Engineer: How does a nanobody grip a helical surface where greasy side chains lie beside long, charged ones? The target is a DUF86 domain-containing protein from Eubacteriales.

The target sequence is MNEDRLLAVIADMSESIEQLKQCRIILESKEEDETSIFITYGLKQLFVESFITVEDFTSIMLKELKRFKIGIDMRQGLSILLENHIIDERQNDFLNAARLLRNRISHRYKEPSREELMAFVKNQEDSFDEILTVMKRQLIK

The starting nanobody is QLQLVESGGGLVQAGGSMRLSCAASRNSNIFIGGWHRQAPGKQRELVAKILGYTTDYADSVKGRFTISRDNTKNTVYLQMNSLKVEDTAVYYCAAYSEDDNRLYWGQGTQVTVSS

The predicted pose of the binder on its target:
């Protein structure tokens, strides 16, 4: 396993989770004004970046399992992680929901409202933390 | 910079017990710790790992070895019971420091099990 890459992914995910939480809190506690649009854009970008970090983690694990293929999509990648007990069913459901939400943002296709995105981040706070723990669990192998 | 100091290794007869200790050089909350071993001519293998309250063991040591952590002492332990000659190896401890985002290794301690 490339531990330096894994450590970088762990650091990125930890930072992304913190920034997502802070951004959501600011938007919840603040009366809407002309700066809210920029903070909302920030929330969308932070969410997309957090999922890119999940994709990087998935790539590292697929290479370790000797299951990496050019063109493998993220749904297939997550299925392999589930098959190998790196993630469980609930975590797989969460990551697939996040994948679909990220796709809506990235493709500008039925983009979530700020309220929908804030609710997802808030309601899935524990799920984000669990994925960070999954990443850390791959250390000391 | 974190240093891991291993202790508890040595010579023991088959069927005996031994406890290895791995102490961090500074006050650090060790959330993830582990033990690997390397026998002569063999690849290094994971023996035991602790992450939070979850433990994981190599099949060859399940039921005989127990990993634990004492955060008040910043120490990870490996209790080894019913030792076999096949357990003879250099044992290395490892710990992940969240403060540094870095994996640290001990220098190793020899465990020799005689028949």
């Amino acid at each position: 396993m490339n531990e330096d890459r894994l450590l970088a992914v762990i650091a990125d995910m930890s930072e992304s989770i913190e920034q997502l939480k802070q951004c959501r809190i600011i938007l919840e506690s603040k009366e809407e004004d002309e700066t809210s649009i920029f903070i909302t854009y920030g929330l969308k970008q932070l969410f997309v970046e957090s999922f890119i970090t999940v994709e990087d983690f998935t790539s590292i694990m697929l290479k370790e399992l000797k299951r990496f293929k050019i063109g493998i999509d993220m749904r297939q990648g997550l299925s392999i992680l589930l098959e190998n007990h790196i993630i469980d069913e609930r975590q797989n459901d969460f990551l697939n929901a996040a994948r679909l939400l990220r796709n809506r943002i990235s493709h500008r296709y039925k983009e979530p409202s700020r309220e929908e995105l804030m609710a997802f981040v808030k309601n899935q706070e524990d799920s984000f933390d669990e994925i960070l723990t999954v990443m850390k669990r791959q250390l000391i192998k | 910079q974190l240093q891991l100091v291993e202790s508890g290794g040595g010579l023991v007869q088959a069927g005996g017990s031994m406890r290895l200790s791995c102490a961090a050089s500074r006050n650090s909350n060790i959330f993830i710790g582990g033990w690997h071993r390397q026998a002569p001519g063999k690849q290094r293998e994971l023996v035991a790992k602790i992450l939070g309250y979850t433990t994981d063991y190599a099949d060859s040591v399940k039921g005989r070895f127990t990993i634990s952590r004492d955060n008040t002492k910043n120490t990870v332990y490996l209790q080894m019971n019913s030792l076999k000659v096949e357990d003879t190896a250099v044992y290395y401890c490892a710990a992940y420091s969240e403060d540094d985002n870095r994996l640290y290794w001990g220098q190793g301690t020899q465990v020799t099990v005689s028949s």

Analyst: It has to cover nonpolar surface without stranding polar groups away from water. All structures and outcomes here are computed predictions of the interface, not measurements. Numbering runs sequentially along each chain and follows no antibody scheme.

Engineer: What does K49D do in the binder's CDR2?

Analyst: The starting design has no reliable pose, so K49 has no assignable partners. Aspartate is predicted to weaken binding. This mutant's placement is also uncertain, leaving the cause open.

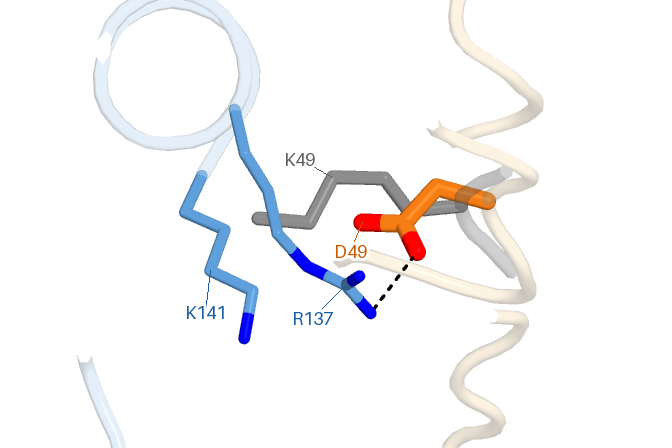
K49D near target R137 and K141, with the old binder laid onto the new pose, the old side chain gray, the new one orange and target residues blue. Each close-up shows one of several predicted models, with close polar atoms joined by dashes; the text follows the consensus of the predictions, so the two can differ.

Engineer: And I32A, in CDR1?

Analyst: The isoleucine's contacts are likewise unknown. Predicted affinity falls, with no dependable structure to explain why.

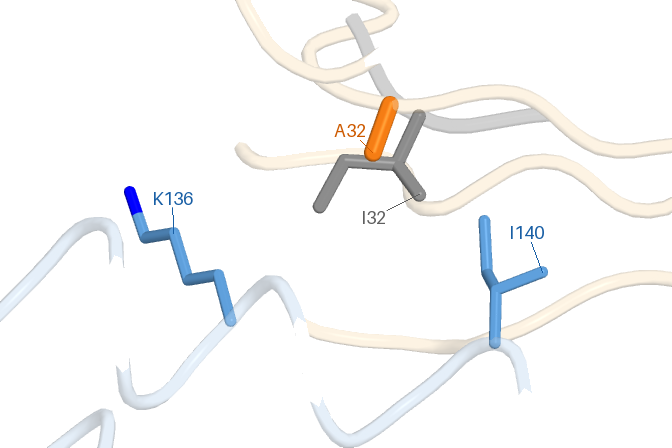
I32A with target K136 and I140.

Engineer: What about Y96V, in CDR3?

Analyst: The tyrosine cannot be placed either. The mutant is predicted to bind more weakly and remains unsettled on the target, so the starting design is still the current lead.

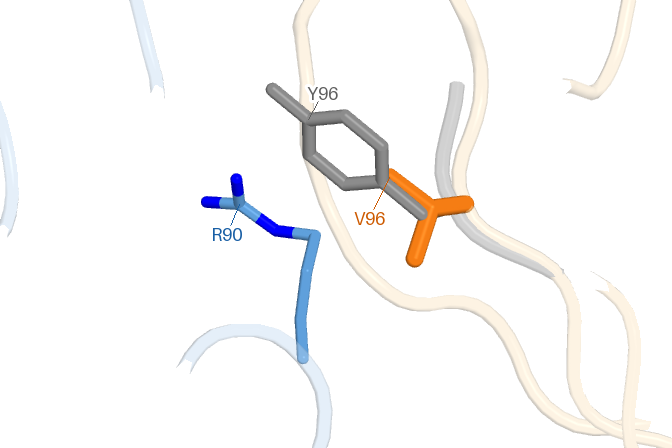
Y96V with target R90, the old binder overlaid on the new pose.

Engineer: How does L51T fare in CDR2?

Analyst: L51 has no defined partner, and threonine is predicted to strengthen binding. A credible pose emerges, with T51 against target R137. A smaller, more polar residue may suit that charged neighbor better. This becomes the current lead.

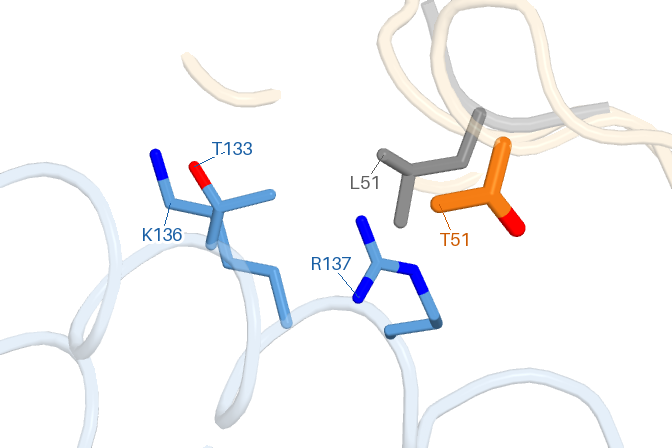
L51T with target T133, K136 and R137.

Engineer: On that background, what does I32Q do?

Analyst: I32 rests against target K136 and I140. With glutamine, predicted affinity rises, and the substitution is kept. Q32 contacts target R137 and I140 and hydrogen-bonds to their backbones and that of K136. Those bonds near the helix end plausibly outweigh two losses at target L139: a backbone hydrogen bond from binder K49 and packing from binder L103.

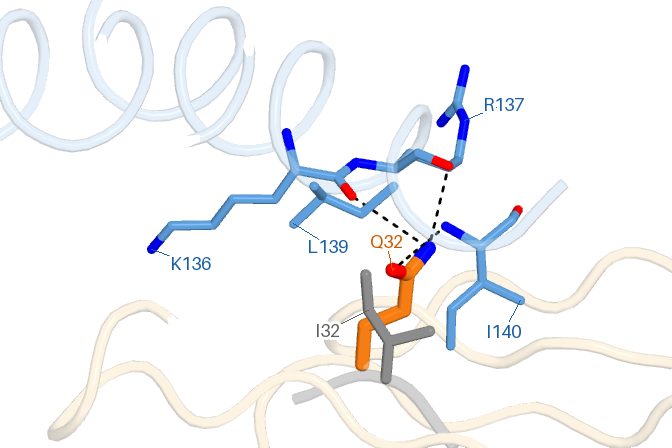
I32Q with target K136, R137, L139 and I140.

Engineer: What about G34S, also in CDR1?

Analyst: G34 only grazes target I140. Serine is predicted to be severely damaging, and the pose becomes unreliable. There may be no room for a side chain here.

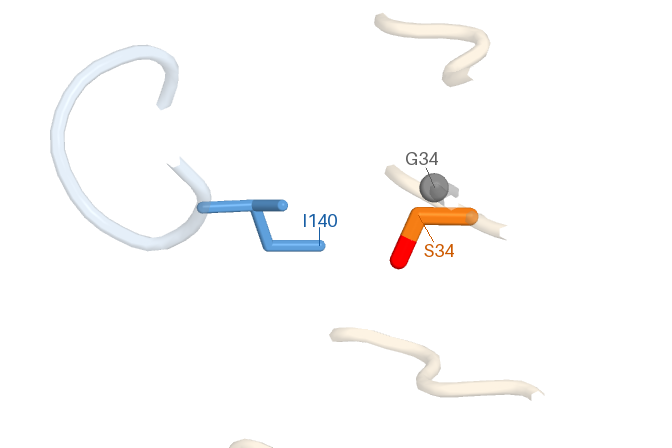
G34S with target I140.

Engineer: Suppose Q32Y and G33S come together in CDR1.

Analyst: Q32 holds those backbone hydrogen bonds, while G33 brushes target I140. Predicted affinity falls sharply. The binder shifts, putting Y32 against target L7 and L139 and leaving S33 without a steady partner. Binder H36 and L46 lose their contacts with target K141, and binder K49 loses its hydrogen bond to the target's R137 backbone. The ring may be too bulky, though this pair cannot isolate it.

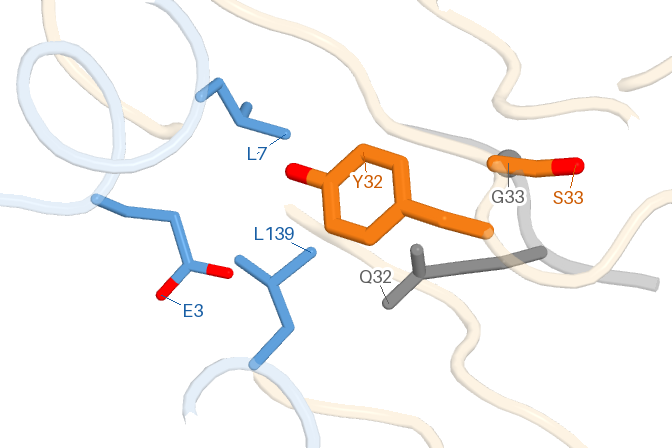
Q32Y and G33S with target E3, L7 and L139, the old binder overlaid on the new pose.

Engineer: And Q32Y paired with N101F in CDR3?

Analyst: Both original residues hydrogen-bond to target backbone, N101 at L7. This mutant is predicted to bind far more weakly. Y32 lies against target K136, F101 meets target A11 and S14, and binder K49 regains its bond to target L139. However, binder F31 leaves target T133 and K136, and binder L46 leaves target K141. The new contacts apparently cannot repay the lost bonds and packing.

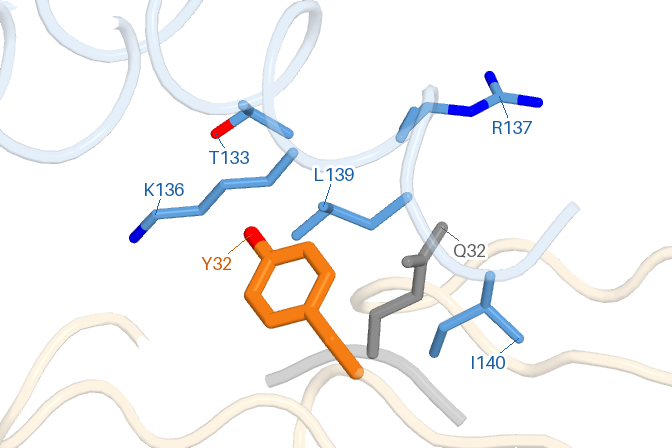
Q32Y with target T133, K136, R137, L139 and I140.

Engineer: What happens with A94L in CDR3?

Analyst: A94 sits against target I140. Leucine is predicted to diminish binding greatly, and no trustworthy pose remains. It probably overfills a space that fits a methyl group.

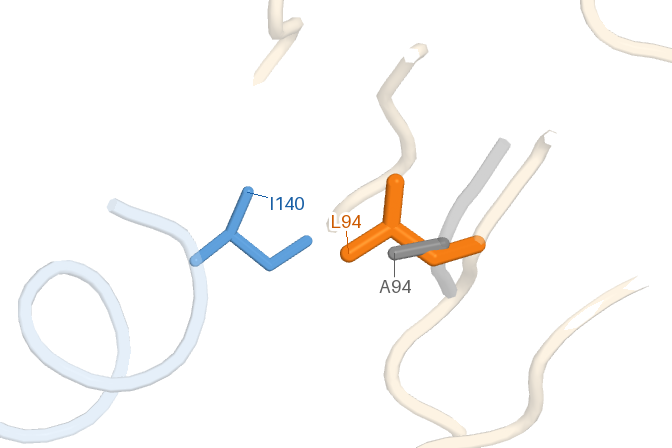
A94L with target I140.

Engineer: How about Y96I?

Analyst: In the current lead, Y96 spans target L7, K136 and L139. Predicted affinity falls steeply, and the binder has no clear placement. A shorter, branched side chain presumably cannot cover the same surface.

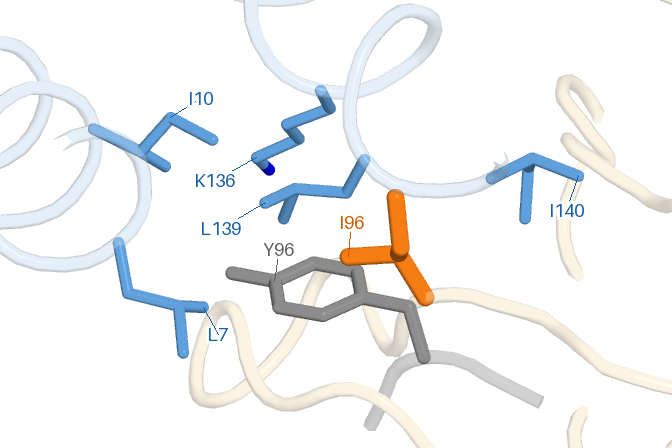
Y96I with target L7, I10, K136, L139 and I140.

Engineer: And Y96F?

Analyst: Starting from the same contacts, this removes only the hydroxyl. It is predicted to weaken binding drastically, again without a reliable pose. The hydroxyl seems to matter, although the tyrosine's packing contacts do not explain why.

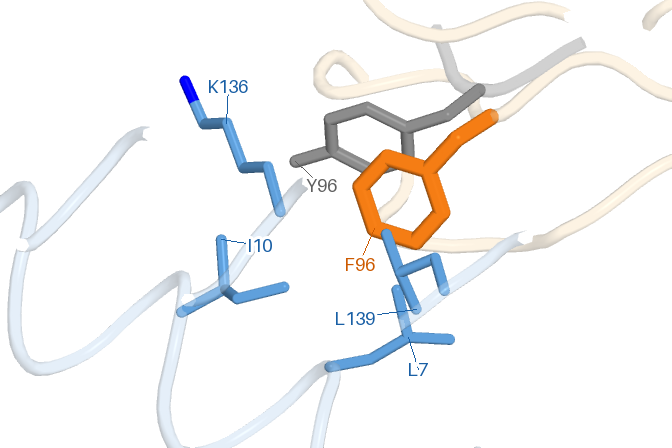
Y96F overlaid on the earlier pose, with target L7, I10, K136 and L139.

Engineer: What do G33S and T51E do together?

Analyst: G33 lightly touches target I140, and T51 leans on target R137. The pair is predicted to boost binding and gives the new current lead. S33 still only skims I140, while E51 keeps the packing on R137 and adds a salt bridge. Binder F31 also reaches that arginine, though binder Q32 gives up backbone hydrogen bonds and its contact with target I140. Charge pairing is a likely contributor, but neither substitution appears alone.

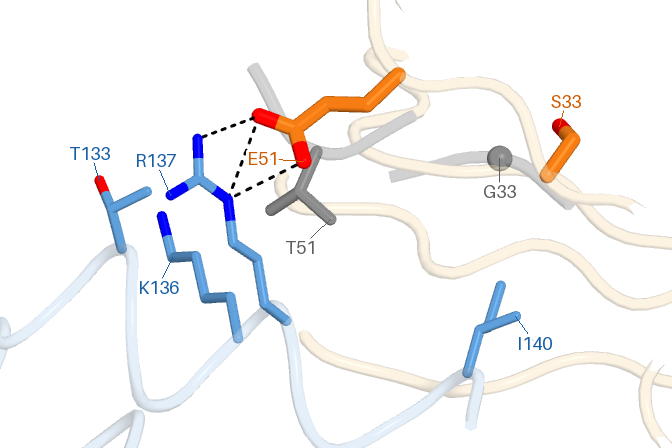
T51E and G33S with target T133, K136, R137 and I140.

Engineer: What does F31N do in CDR1?

Analyst: F31 lies across target T133, K136 and R137. Asparagine is predicted to be damaging. It finds no lasting contact, even as binder Q32 recovers backbone bonds to target K136 and I140 and packing on the latter. The ring probably helps by covering the hydrocarbon parts of those polar target residues.

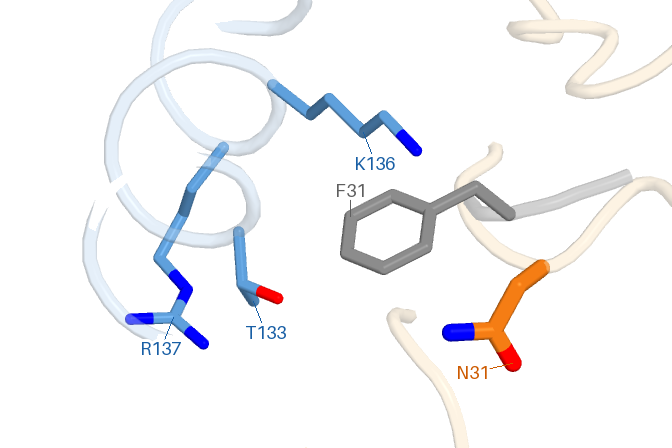
F31N with target T133, K136 and R137.

Engineer: How does Q32V compare with the current lead?

Analyst: Q32 now rests on target R137. Valine is predicted to weaken binding. It touches target I140 instead, seemingly a poorer trade.

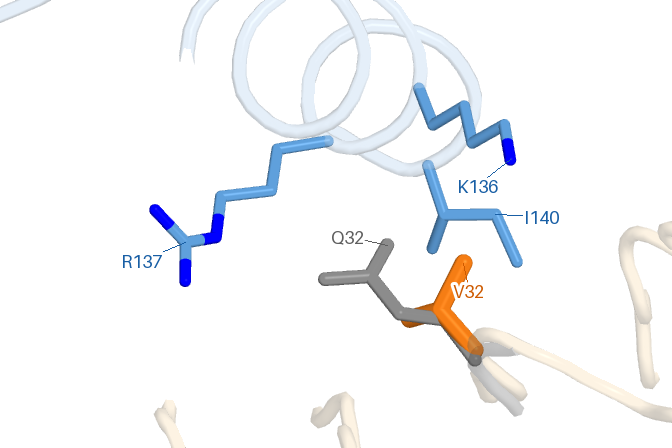
Q32V with target K136, R137 and I140.

Engineer: And Q32Y by itself?

Analyst: It replaces the same contact with target R137. The mutant is predicted to bind much more weakly and cannot be placed reliably. Here tyrosine is the only change, supporting the idea that its ring crowds this position.

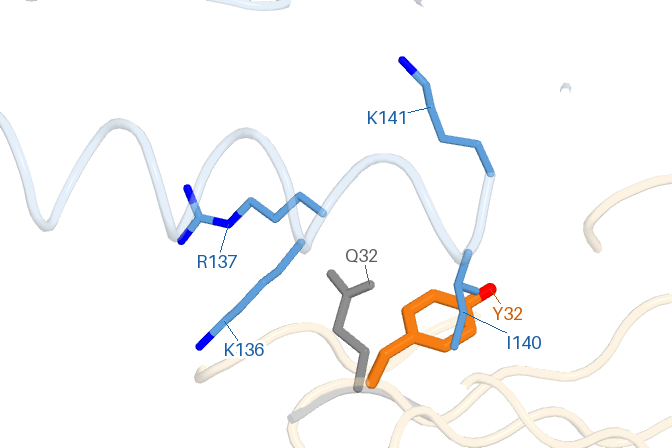
Q32Y overlaid on the earlier pose, with target K136, R137, I140 and K141.

Engineer: What about Q32L with E98D in CDR3?

Analyst: Q32 touches target R137, while E98 lies along target K136 and forms a salt bridge with it. Predicted affinity falls a long way. L32 contacts target R137 and I140, but binder F31 loses that arginine. D98 keeps the salt bridge without the packing. Leucine may displace the ring, or aspartate may be too short; their effects cannot be separated.

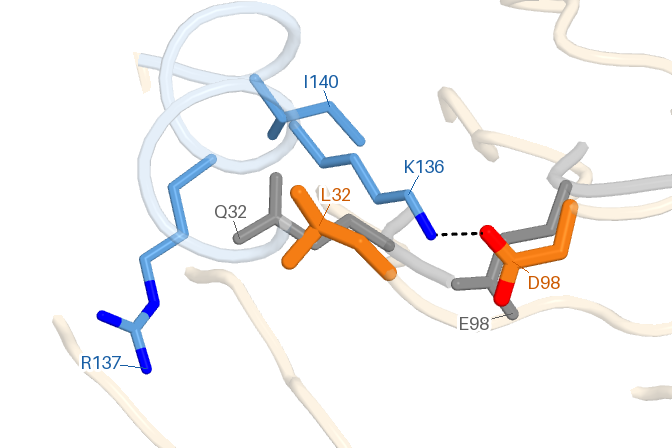
Q32L and E98D with target K136, R137 and I140.

Engineer: And E98Q?

Analyst: This neutralizes the side chain paired with target K136. It is predicted to be tolerated, with essentially no change, and the current lead keeps E98. Q98 hydrogen-bonds to the lysine, which may compensate for the salt bridge.

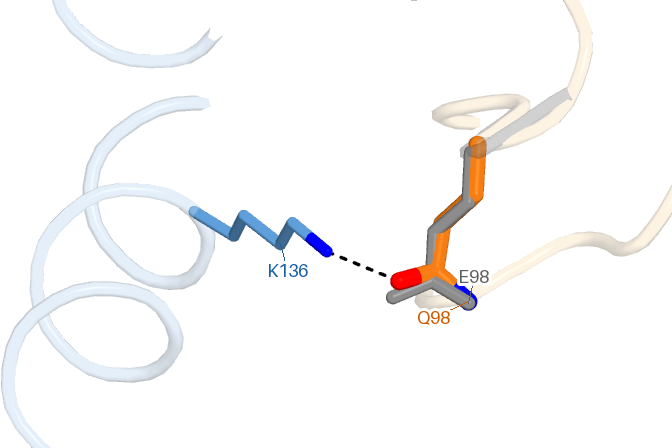
E98Q with target K136.

Engineer: Which design comes out best overall?

Analyst: The one carrying I32Q, G33S and L51E relative to the start. It is predicted to bind far more tightly than the starting nanobody, with a well-defined interface.

Its sequence is QLQLVESGGGLVQAGGSMRLSCAASRNSNIFQSGWHRQAPGKQRELVAKIEGYTTDYADSVKGRFTISRDNTKNTVYLQMNSLKVEDTAVYYCAAYSEDDNRLYWGQGTQVTVSS

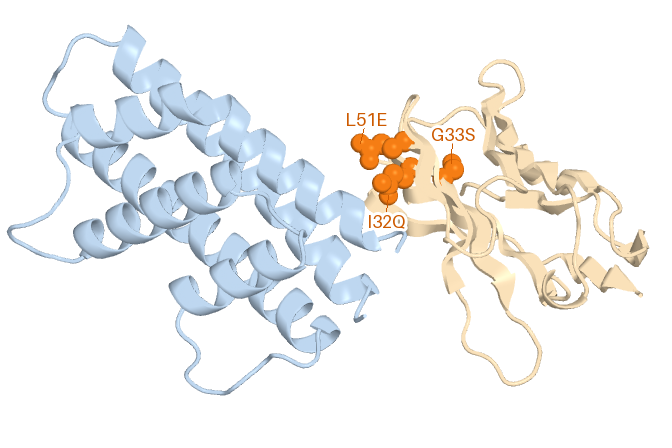
The whole final complex, with the target pale blue, the binder pale orange and side chains that differ from the start as orange spheres.

Engineer: So what does this target want from a binder?

Analyst: The predictions favor two aromatic anchors on the binder: F31 across target T133, K136 and R137, and Y96 across target L7, K136 and L139. Around target R137, they favor glutamine at binder position 32 and glutamate at 51, the latter seen only together with S33. Binder position 98 accepts either glutamate or glutamine against target K136.

Binder K49 and L103 cover target I140, with L103 also reaching target E3. Binder L46 meets target K141, and binder N101 hydrogen-bonds to the target's L7 backbone.

The predictions also favor keeping binder G34 and A94 small beside target I140. They argue against tyrosine or aliphatic residues at binder position 32, against trading F31 for asparagine, and against replacing Y96, even with phenylalanine.